# Reshaping a minibinder against a GspE N-terminal domain

The surface this binder covers is a patch of largely nonpolar β-strand side chains, bordered by a loop that carries a proline and two tyrosines, with charged groups around the rim. It belongs to a type II secretion system protein GspE N-terminal domain-containing protein from unclassified Candidatus Omnitrophota.

Target sequence: MVADSGIFVNKKGRLGEILLNRKMVVRKQLSRALNIQKKDKRFIGEILTTLGFVSEKDVVAALSAQCKLPYIAIDQYDIKQEVLNIIPRQIAFKYCVVPLDCVGNILSIAMSNPLDFSVLQELKQDTSCEIVPFISTRMEIDHALNNLYGGN

Starting minibinder, 63 residues: MSMTKEQFRGILEYAARVIARAKAVFSKEEAERYFELFMRIAKKMKNEEAVEELERLREELKQ

Folding the sequences together gives this model.
């Protein structure tokens, strides 16, 4: 349970099982992706997308259902500089997260893999903020990181 | 890309869950900060229906 963050990410179920139940992948496709994951530490959703078995949209839908977290389109959000400063460039790129807004010590972020609880714990420790995650595609995260932090 | 009706509903359900738990686990003051966070999201996305529904949620959670 991730009680320390105050954020209630549903930890039950695995993305692969959700995708199977939604008929977005078949067992052979999932097994192939899982075998690749043994040697490639990427998030399973990224592997499935790279193999062409699912779209990023399908992965977001499955994660949203599994974690009970909403999707957010990062480019629709005007992210203030003082919010960007809460997560330094090195940390944002390391964790693949984008800070969205902050109210007191409550920080909302976009991430592509909310099941990576170590990232949530490390962010809480690094920022001293309670983390409120939203889901975005990996492509949206990468684009935002380069635009917001890499402007020069 | 504009917010779809499904994304809108998802954000409201998330807000209701997070705010209610913050009230129960921490305090009414902490819950108000989460409410402000979600209200900012709704306003920045220029979704007046979301703003109205969040205000309705706030009144329901005052019980």
């Amino acid at each position: 349970m991730v009680a320390d963050s105050g954020i209630f990410v549903n930890k039950k179920g695995r993305l692969g099982e959700i995708l199977l139940n939604r008929k977005m992948v078949v067992r052979k496709q999932l097994s192939r992706a899982l075998n690749i994951q043994k040697k490639d530490k990427r998030f399973i959703g990224e592997i499935l997308t790279t193999l062409g078995f699912v779209s990023e949209k399908d992965v977001v839908a499955a994660l949203s259902a599994q974690c009970k977290l909403p999707y957010i389109a990062i480019d629709q959000y005007d992210i203030k500089q003082e919010v960007l400063n809460i997560i330094p460039r090195q940390i944002a790129f390391k964790y693949c997260v984008v800070p969205l807004d902050c109210v007191g010590n409550i920080l909302s972020i976009a991430m592509s893999n909310p099941l990576d609880f170590s990232v949530l714990q490390e962010l809480k420790q690094d920022t001293s903020c309670e983390i409120v995650p939203f889901i975005s595609t990996r492509m949206e995260i990468d684009h935002a990181l380069n635009n917001l932090y890499g402007g020069n | 890309m504009s917010m779809t009706k499904e994304q809108f509903r998802g954000i409201l359900e998330y807000a209701a869950r997070v705010i209610a738990r913050a009230k129960a686990v921490f305090s009414k003051e902490e819950a108000e900060r989460y409410f402000e966070l979600f209200m900012r999201i709704a306003k920045k996305m220029k979704n007046e229906e979301a703003v109205e529904e969040l205000e309705r949620l706030r009144e329901e959670l005052k019980q």

All structures and binding effects described here are computed, and none has been measured.

The binder's first helix lies along target loop residues K68 to Y71, while its second crosses the strands bearing target V103, V132 and F134. Each mutant is built on the best design so far, the incumbent, and compared with it. Substitutions always refer to the binder.

## The two helices and the central patch

V25->E replaces a first-helix valine that has no lasting contact with the target. Predicted affinity is essentially unchanged, and the starting design remains the incumbent. The glutamate does not engage the target either, which probably explains why the added charge matters so little.

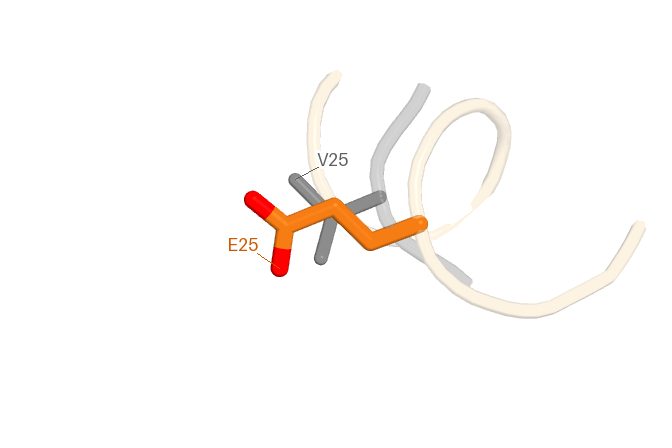
V25->E, with the old side chain gray and the new one orange; target residues, blue in close-ups, are too distant to appear here. Throughout, dashed lines are the polar contacts of just the one model drawn; the text goes by what most predictions agree on, which may be fewer bonds.

R21->D + L37->N changes both helices. Binder R21 is free of the target at this stage, whereas L37 nestles among target D101, V103, S108 and V132. The mutant is a far poorer predicted binder. It cannot be placed reliably on the target, so its contacts are unknown. A polar amide is plausibly a bad substitute for leucine beside two valines, although the effects of the two substitutions cannot be separated.

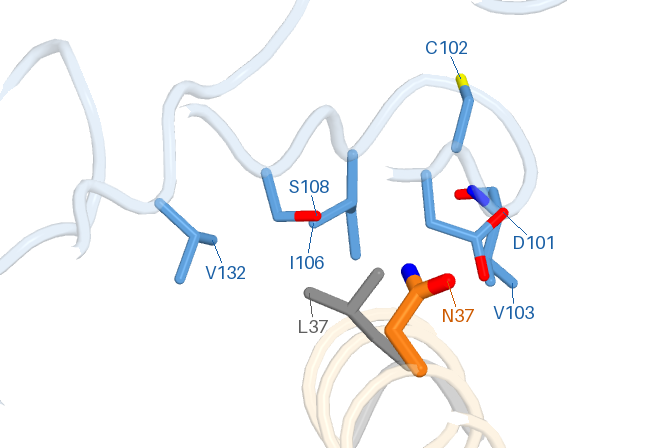
L37->N, with the mutant laid onto the earlier pose, among target D101, C102, V103, I106, S108 and V132.

Y14->E exchanges a tyrosine whose ring lies against target L69, P70, V132 and F134, and which hydrogen-bonds to the backbone of target P133. The predicted loss is large. The binder shifts, leaving the glutamate against target K68; binder R17 loses its hydrogen bond to that lysine's backbone, and binder L37 parts from target V132. The ring appears to anchor the pose by bridging loop and strand.

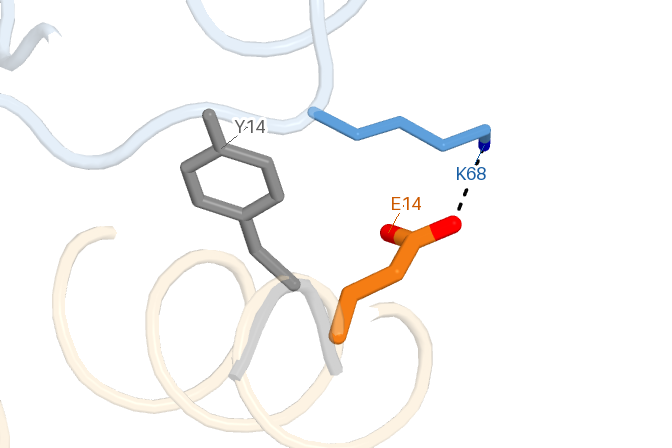
Y14->E beside target K68, with the old binder laid onto the new pose.

E30->K + Q63->N reverses a second-helix charge and shortens the C-terminal side chain. Binder E30 only grazes target N105, I106 and E130, and Q63 makes no regular contact. This mutant outperforms the starting design in silico and becomes the incumbent. The lysine rests on target I106, the asparagine stays free, and binder M3 now settles against target Y71, I72 and A73. Removing a negative charge near target E130 may help, but neither substitution is tested alone.

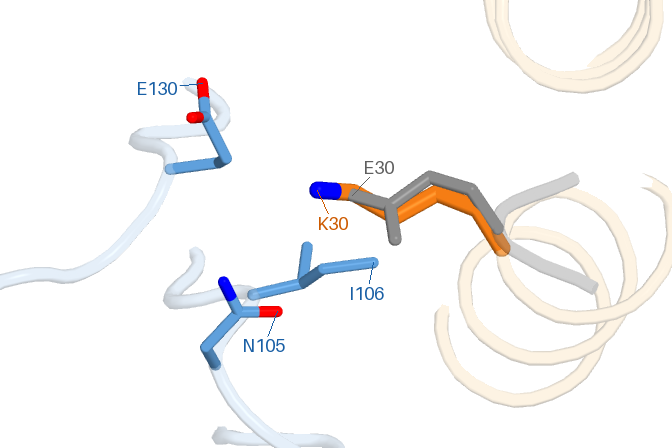
E30->K with target N105, I106 and E130.

R40->D alters a second-helix arginine that forms a salt bridge with target D101, hydrogen-bonds to the backbone of target C102 and leans on target V103. The modelled interaction gets much weaker. The aspartate sits close to target D101, so attraction has probably become repulsion. Other contacts disappear too, including that of binder F38 with target F134.

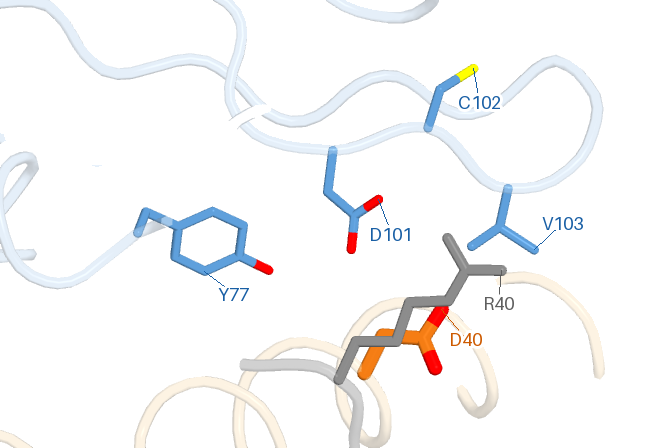
R40->D with target Y77, D101, C102 and V103.

L37->R changes only the leucine seated among target D101, V103, S108 and V132. Predicted affinity is far lower, and no dependable binding arrangement emerges. Although the nearby aspartate could in principle pair with arginine, the site seems to need a compact nonpolar group. That reading also fits the mutant with asparagine here.

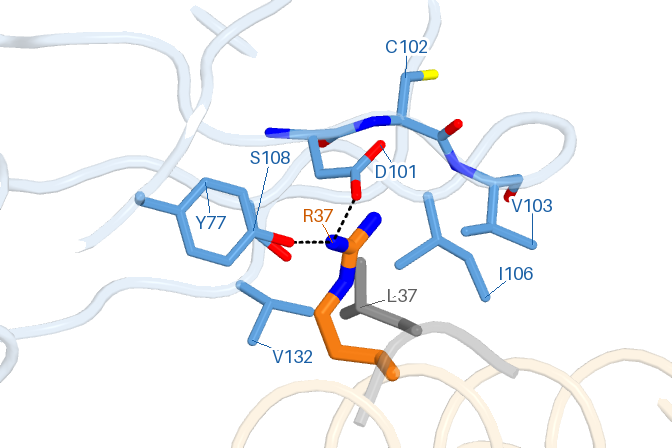
L37->R among target Y77, D101, C102, V103, I106, S108 and V132.

## Around target K68 and the target's N-terminal stretch

I11->V + R17->F acts on the first helix, where I11 touches target P70 and R17 hydrogen-bonds to the backbone of target K68. The pair underperforms in silico by a wide margin. Valine still reaches the proline, but phenylalanine finds no stable partner, and binder M3 slips off target I72 and A73. The missing hydrogen bond is a likely cause, though trimming the isoleucine may contribute.

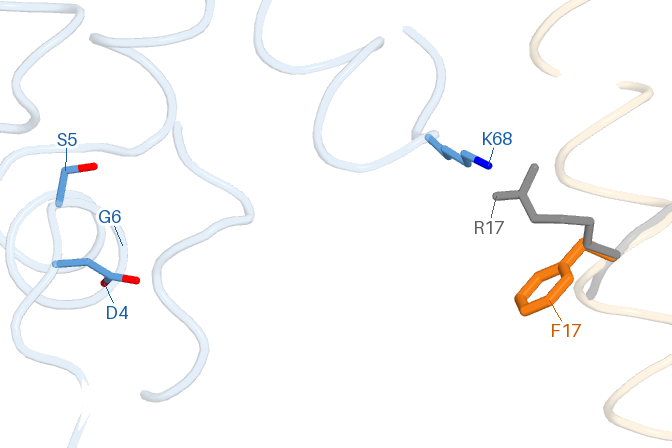
R17->F with target D4, S5, G6 and K68.

R21->T + L37->G shortens an arginine that, in this incumbent, touches target S5 and bonds to its backbone. It also removes the leucine side chain from target D101, V103, S108 and V132. A large predicted loss follows. Glycine only brushes target V103, and binder M3 leaves the target loop. The threonine meets target I7 and F8, and binder R17, V18 and Y34 also reach that phenylalanine. These new contacts apparently cannot make up for what is lost, most plausibly the leucine's nonpolar bulk.

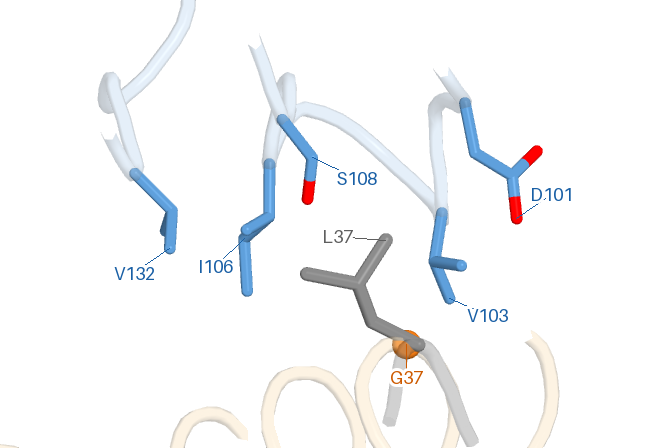
L37->G with target D101, V103, I106, S108 and V132.

M1->N + R17->N replaces the first residue, whose backbone hydrogen-bonds to target Q76, and the arginine that reaches the backbone of target K68. The result is a poorer predicted binder. Neither asparagine holds on to the target, and binder M3 and R21 lose contacts as well. Asparagine can donate hydrogen bonds but is probably too short to stand in for arginine. Both replacements of binder R17 come with a second substitution, so its importance remains an inference.

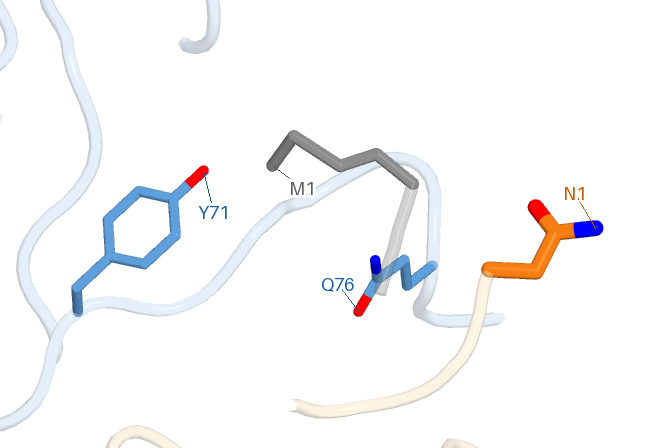
M1->N with target Y71 and Q76.

Y14->D puts aspartate in place of the ring that spans target L69, P70, V132 and F134 and bonds to the backbone of target P133. Predicted affinity is much lower. The aspartate touches target F8 instead, and a new salt bridge between binder E13 and target K68 does not compensate. As with glutamate, a small acid seems unable to cover this nonpolar surface.

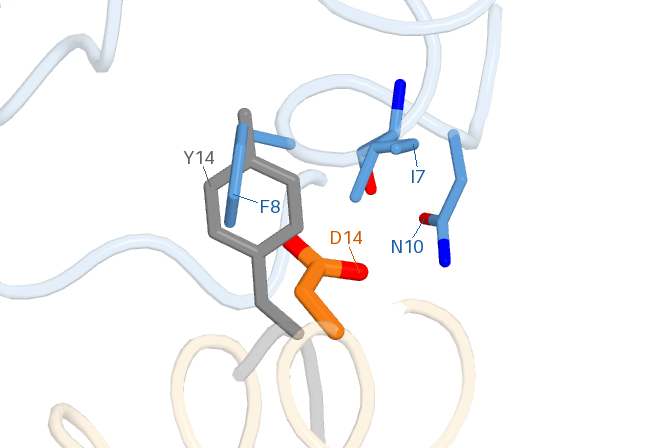
Y14->D with target I7, F8 and N10, the old binder laid onto the new pose.

## The flanks at target V103 and Y71

Y34->M + E36->R changes second-helix residues that lie against target I106 and V132, and against target V103, respectively. The modelled interaction gets weaker. Both new side chains keep those partners, while binder M3 loses target I72 and A73 and binder R21 no longer rests on target S5. The local contacts do not explain the result, though flexible methionine may fit less snugly than a ring.

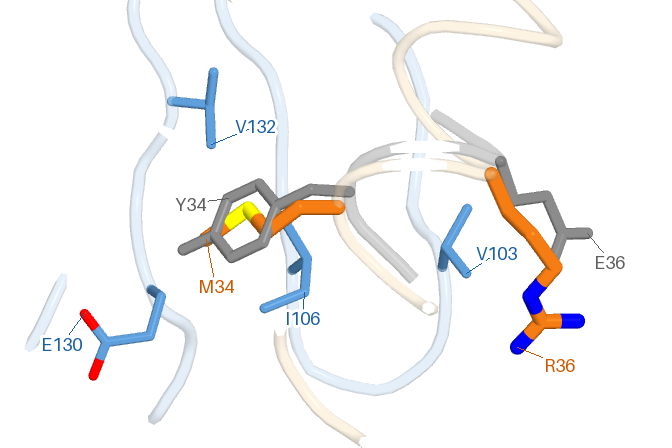
Y34->M + E36->R with target V103, I106, E130 and V132.

Q7->R + E36->Y enlarges a first-helix glutamine next to target Y71 and the glutamate next to target V103. This mutant underperforms the incumbent in silico. Again the substituted positions retain their neighbours, and the same contacts of binder M3 and R21 fall away. The cause is unclear: both mutants remove binder E36, but neither isolates it.

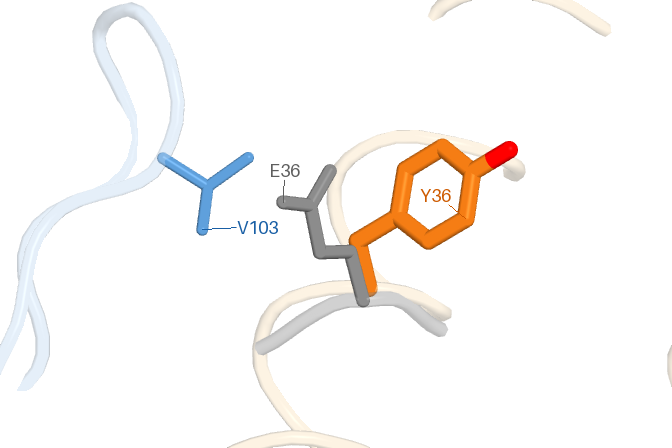
E36->Y beside target V103.

## The target loop from P70 to Y77

M3->F puts a ring in the binder's N-terminal tail, where methionine lies along target Y71, I72 and A73. The outcome is a predicted loss. Phenylalanine keeps target Y71 but trades the other two for target K57, and binder M45 loses touch with target I72. A broad, rigid ring may follow this loop less well than an aliphatic chain.

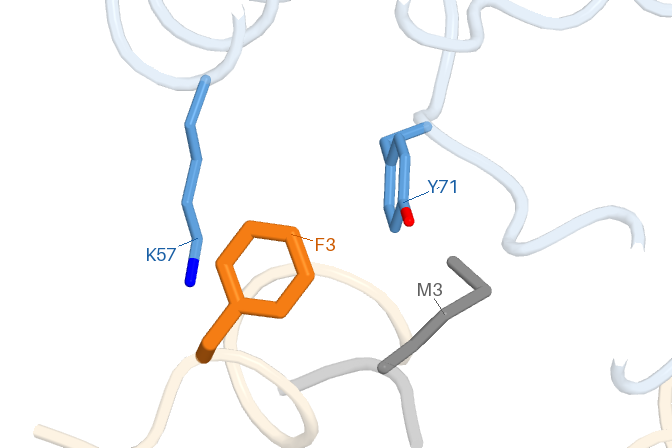
M3->F with target K57 and Y71, the old binder laid onto the new pose.

M45->L swaps a second-helix methionine that touches target I72 for a branched side chain of similar size. Predicted affinity is higher, and the mutant takes over as incumbent. Leucine keeps target I72 and adds target Q76 and Y77, although binder R33 loses target I106. Its shape probably fills this bend of the loop better, and it has less flexibility to give up on binding.

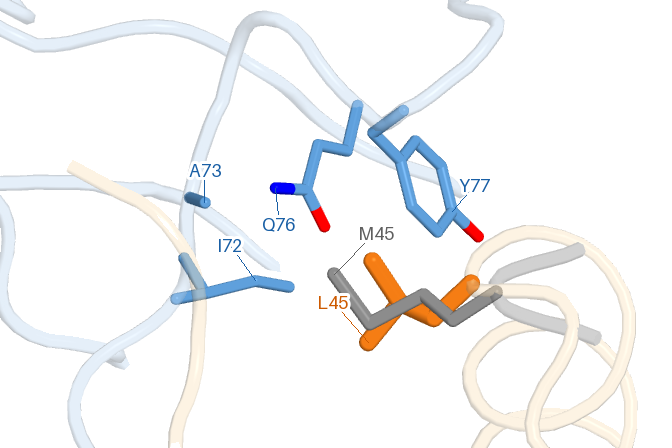
M45->L with target I72, A73, Q76 and Y77.

Q7->S + A42->L shrinks the glutamine beside target Y71 and enlarges a second-helix alanine that does not engage the target. The modelled interaction gets stronger, so both substitutions are carried forward. Serine scarcely reaches the tyrosine, and leucine stays out of the interface. Elsewhere, binder M1 gains target V60 and binder R40 loses target V103. These contacts offer no clear explanation. Serine might leave room for the tail, or leucine might steady the binder's own fold.

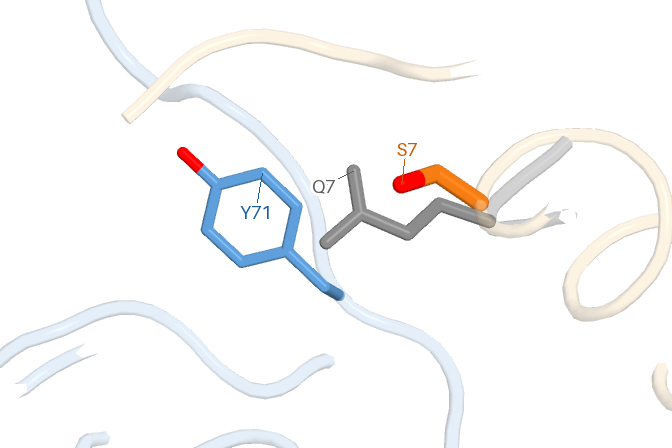
Q7->S beside target Y71.

F38->R replaces a second-helix phenylalanine that meets the ring of target F134. The mutant is a much poorer predicted binder, with no trustworthy placement on the target. The likely reason is that a charge is forced into a nonpolar region while an aromatic contact is removed.

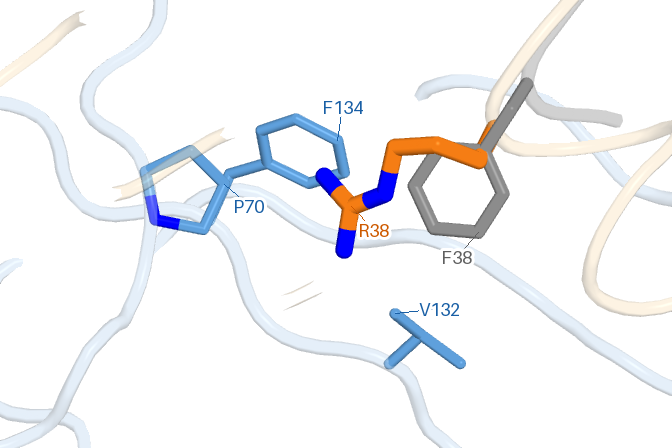
F38->R with target P70, V132 and F134.

M3->L substitutes the tail methionine that runs along target Y71, I72 and A73. Predicted affinity holds about level, and the incumbent keeps its methionine. Leucine preserves the same contacts, and binder M1 picks up target T137. Taken with the phenylalanine mutant, this suggests that the site accepts either medium-sized aliphatic chain more readily than a ring.

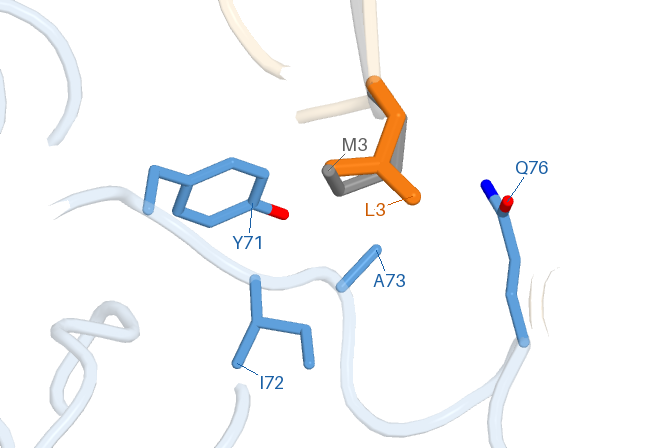
M3->L with target Y71, I72, A73 and Q76.

## The whole interface

The best design carries Q7->S + E30->K + A42->L + M45->L + Q63->N and is a far better predicted binder than the starting design. Its interface is modelled with confidence.

Its sequence: MSMTKESFRGILEYAARVIARAKAVFSKEKAERYFELFMRILKKLKNEEAVEELERLREELKN

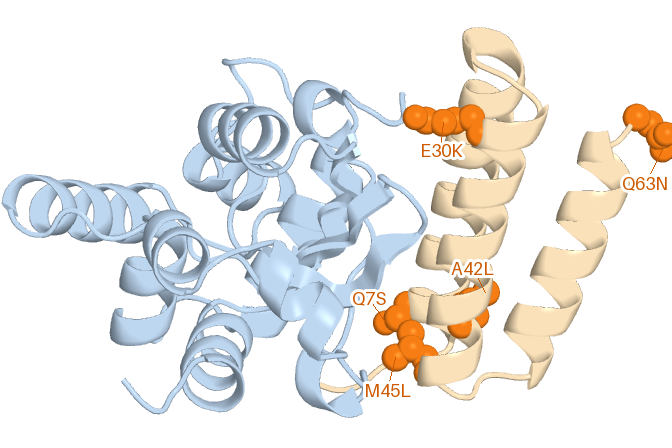
The final complex, with the target pale blue, the binder pale orange and the side chains that differ from the start shown as orange spheres.

The predictions favor keeping the nonpolar centre intact. That means tyrosine at binder position 14 to span target L69, P70, V132 and F134 and bond to the target backbone, leucine at 37 against target V103 and V132, and phenylalanine at 38 against target F134. Binder I11, Y34 and I41 surround this centre, though none is tested alone.

At the rim, they favor long, positively charged hydrogen-bond donors: binder R40 for target D101 and, less certainly, binder R17 for the backbone of target K68. Binder K44 also pairs with target D101 in the final model. Along the target loop, aliphatic side chains do well, with leucine at binder position 45 and methionine or leucine at 3. Only M45->L earns a predicted gain by itself, since the other retained substitutions arrive in pairs.

The predictions argue against an acid at binder position 14 or 40, arginine at 37 or 38, and phenylalanine at 3. They probably also disfavor a polar or missing side chain at 37, even when new contacts form at the edge of the interface.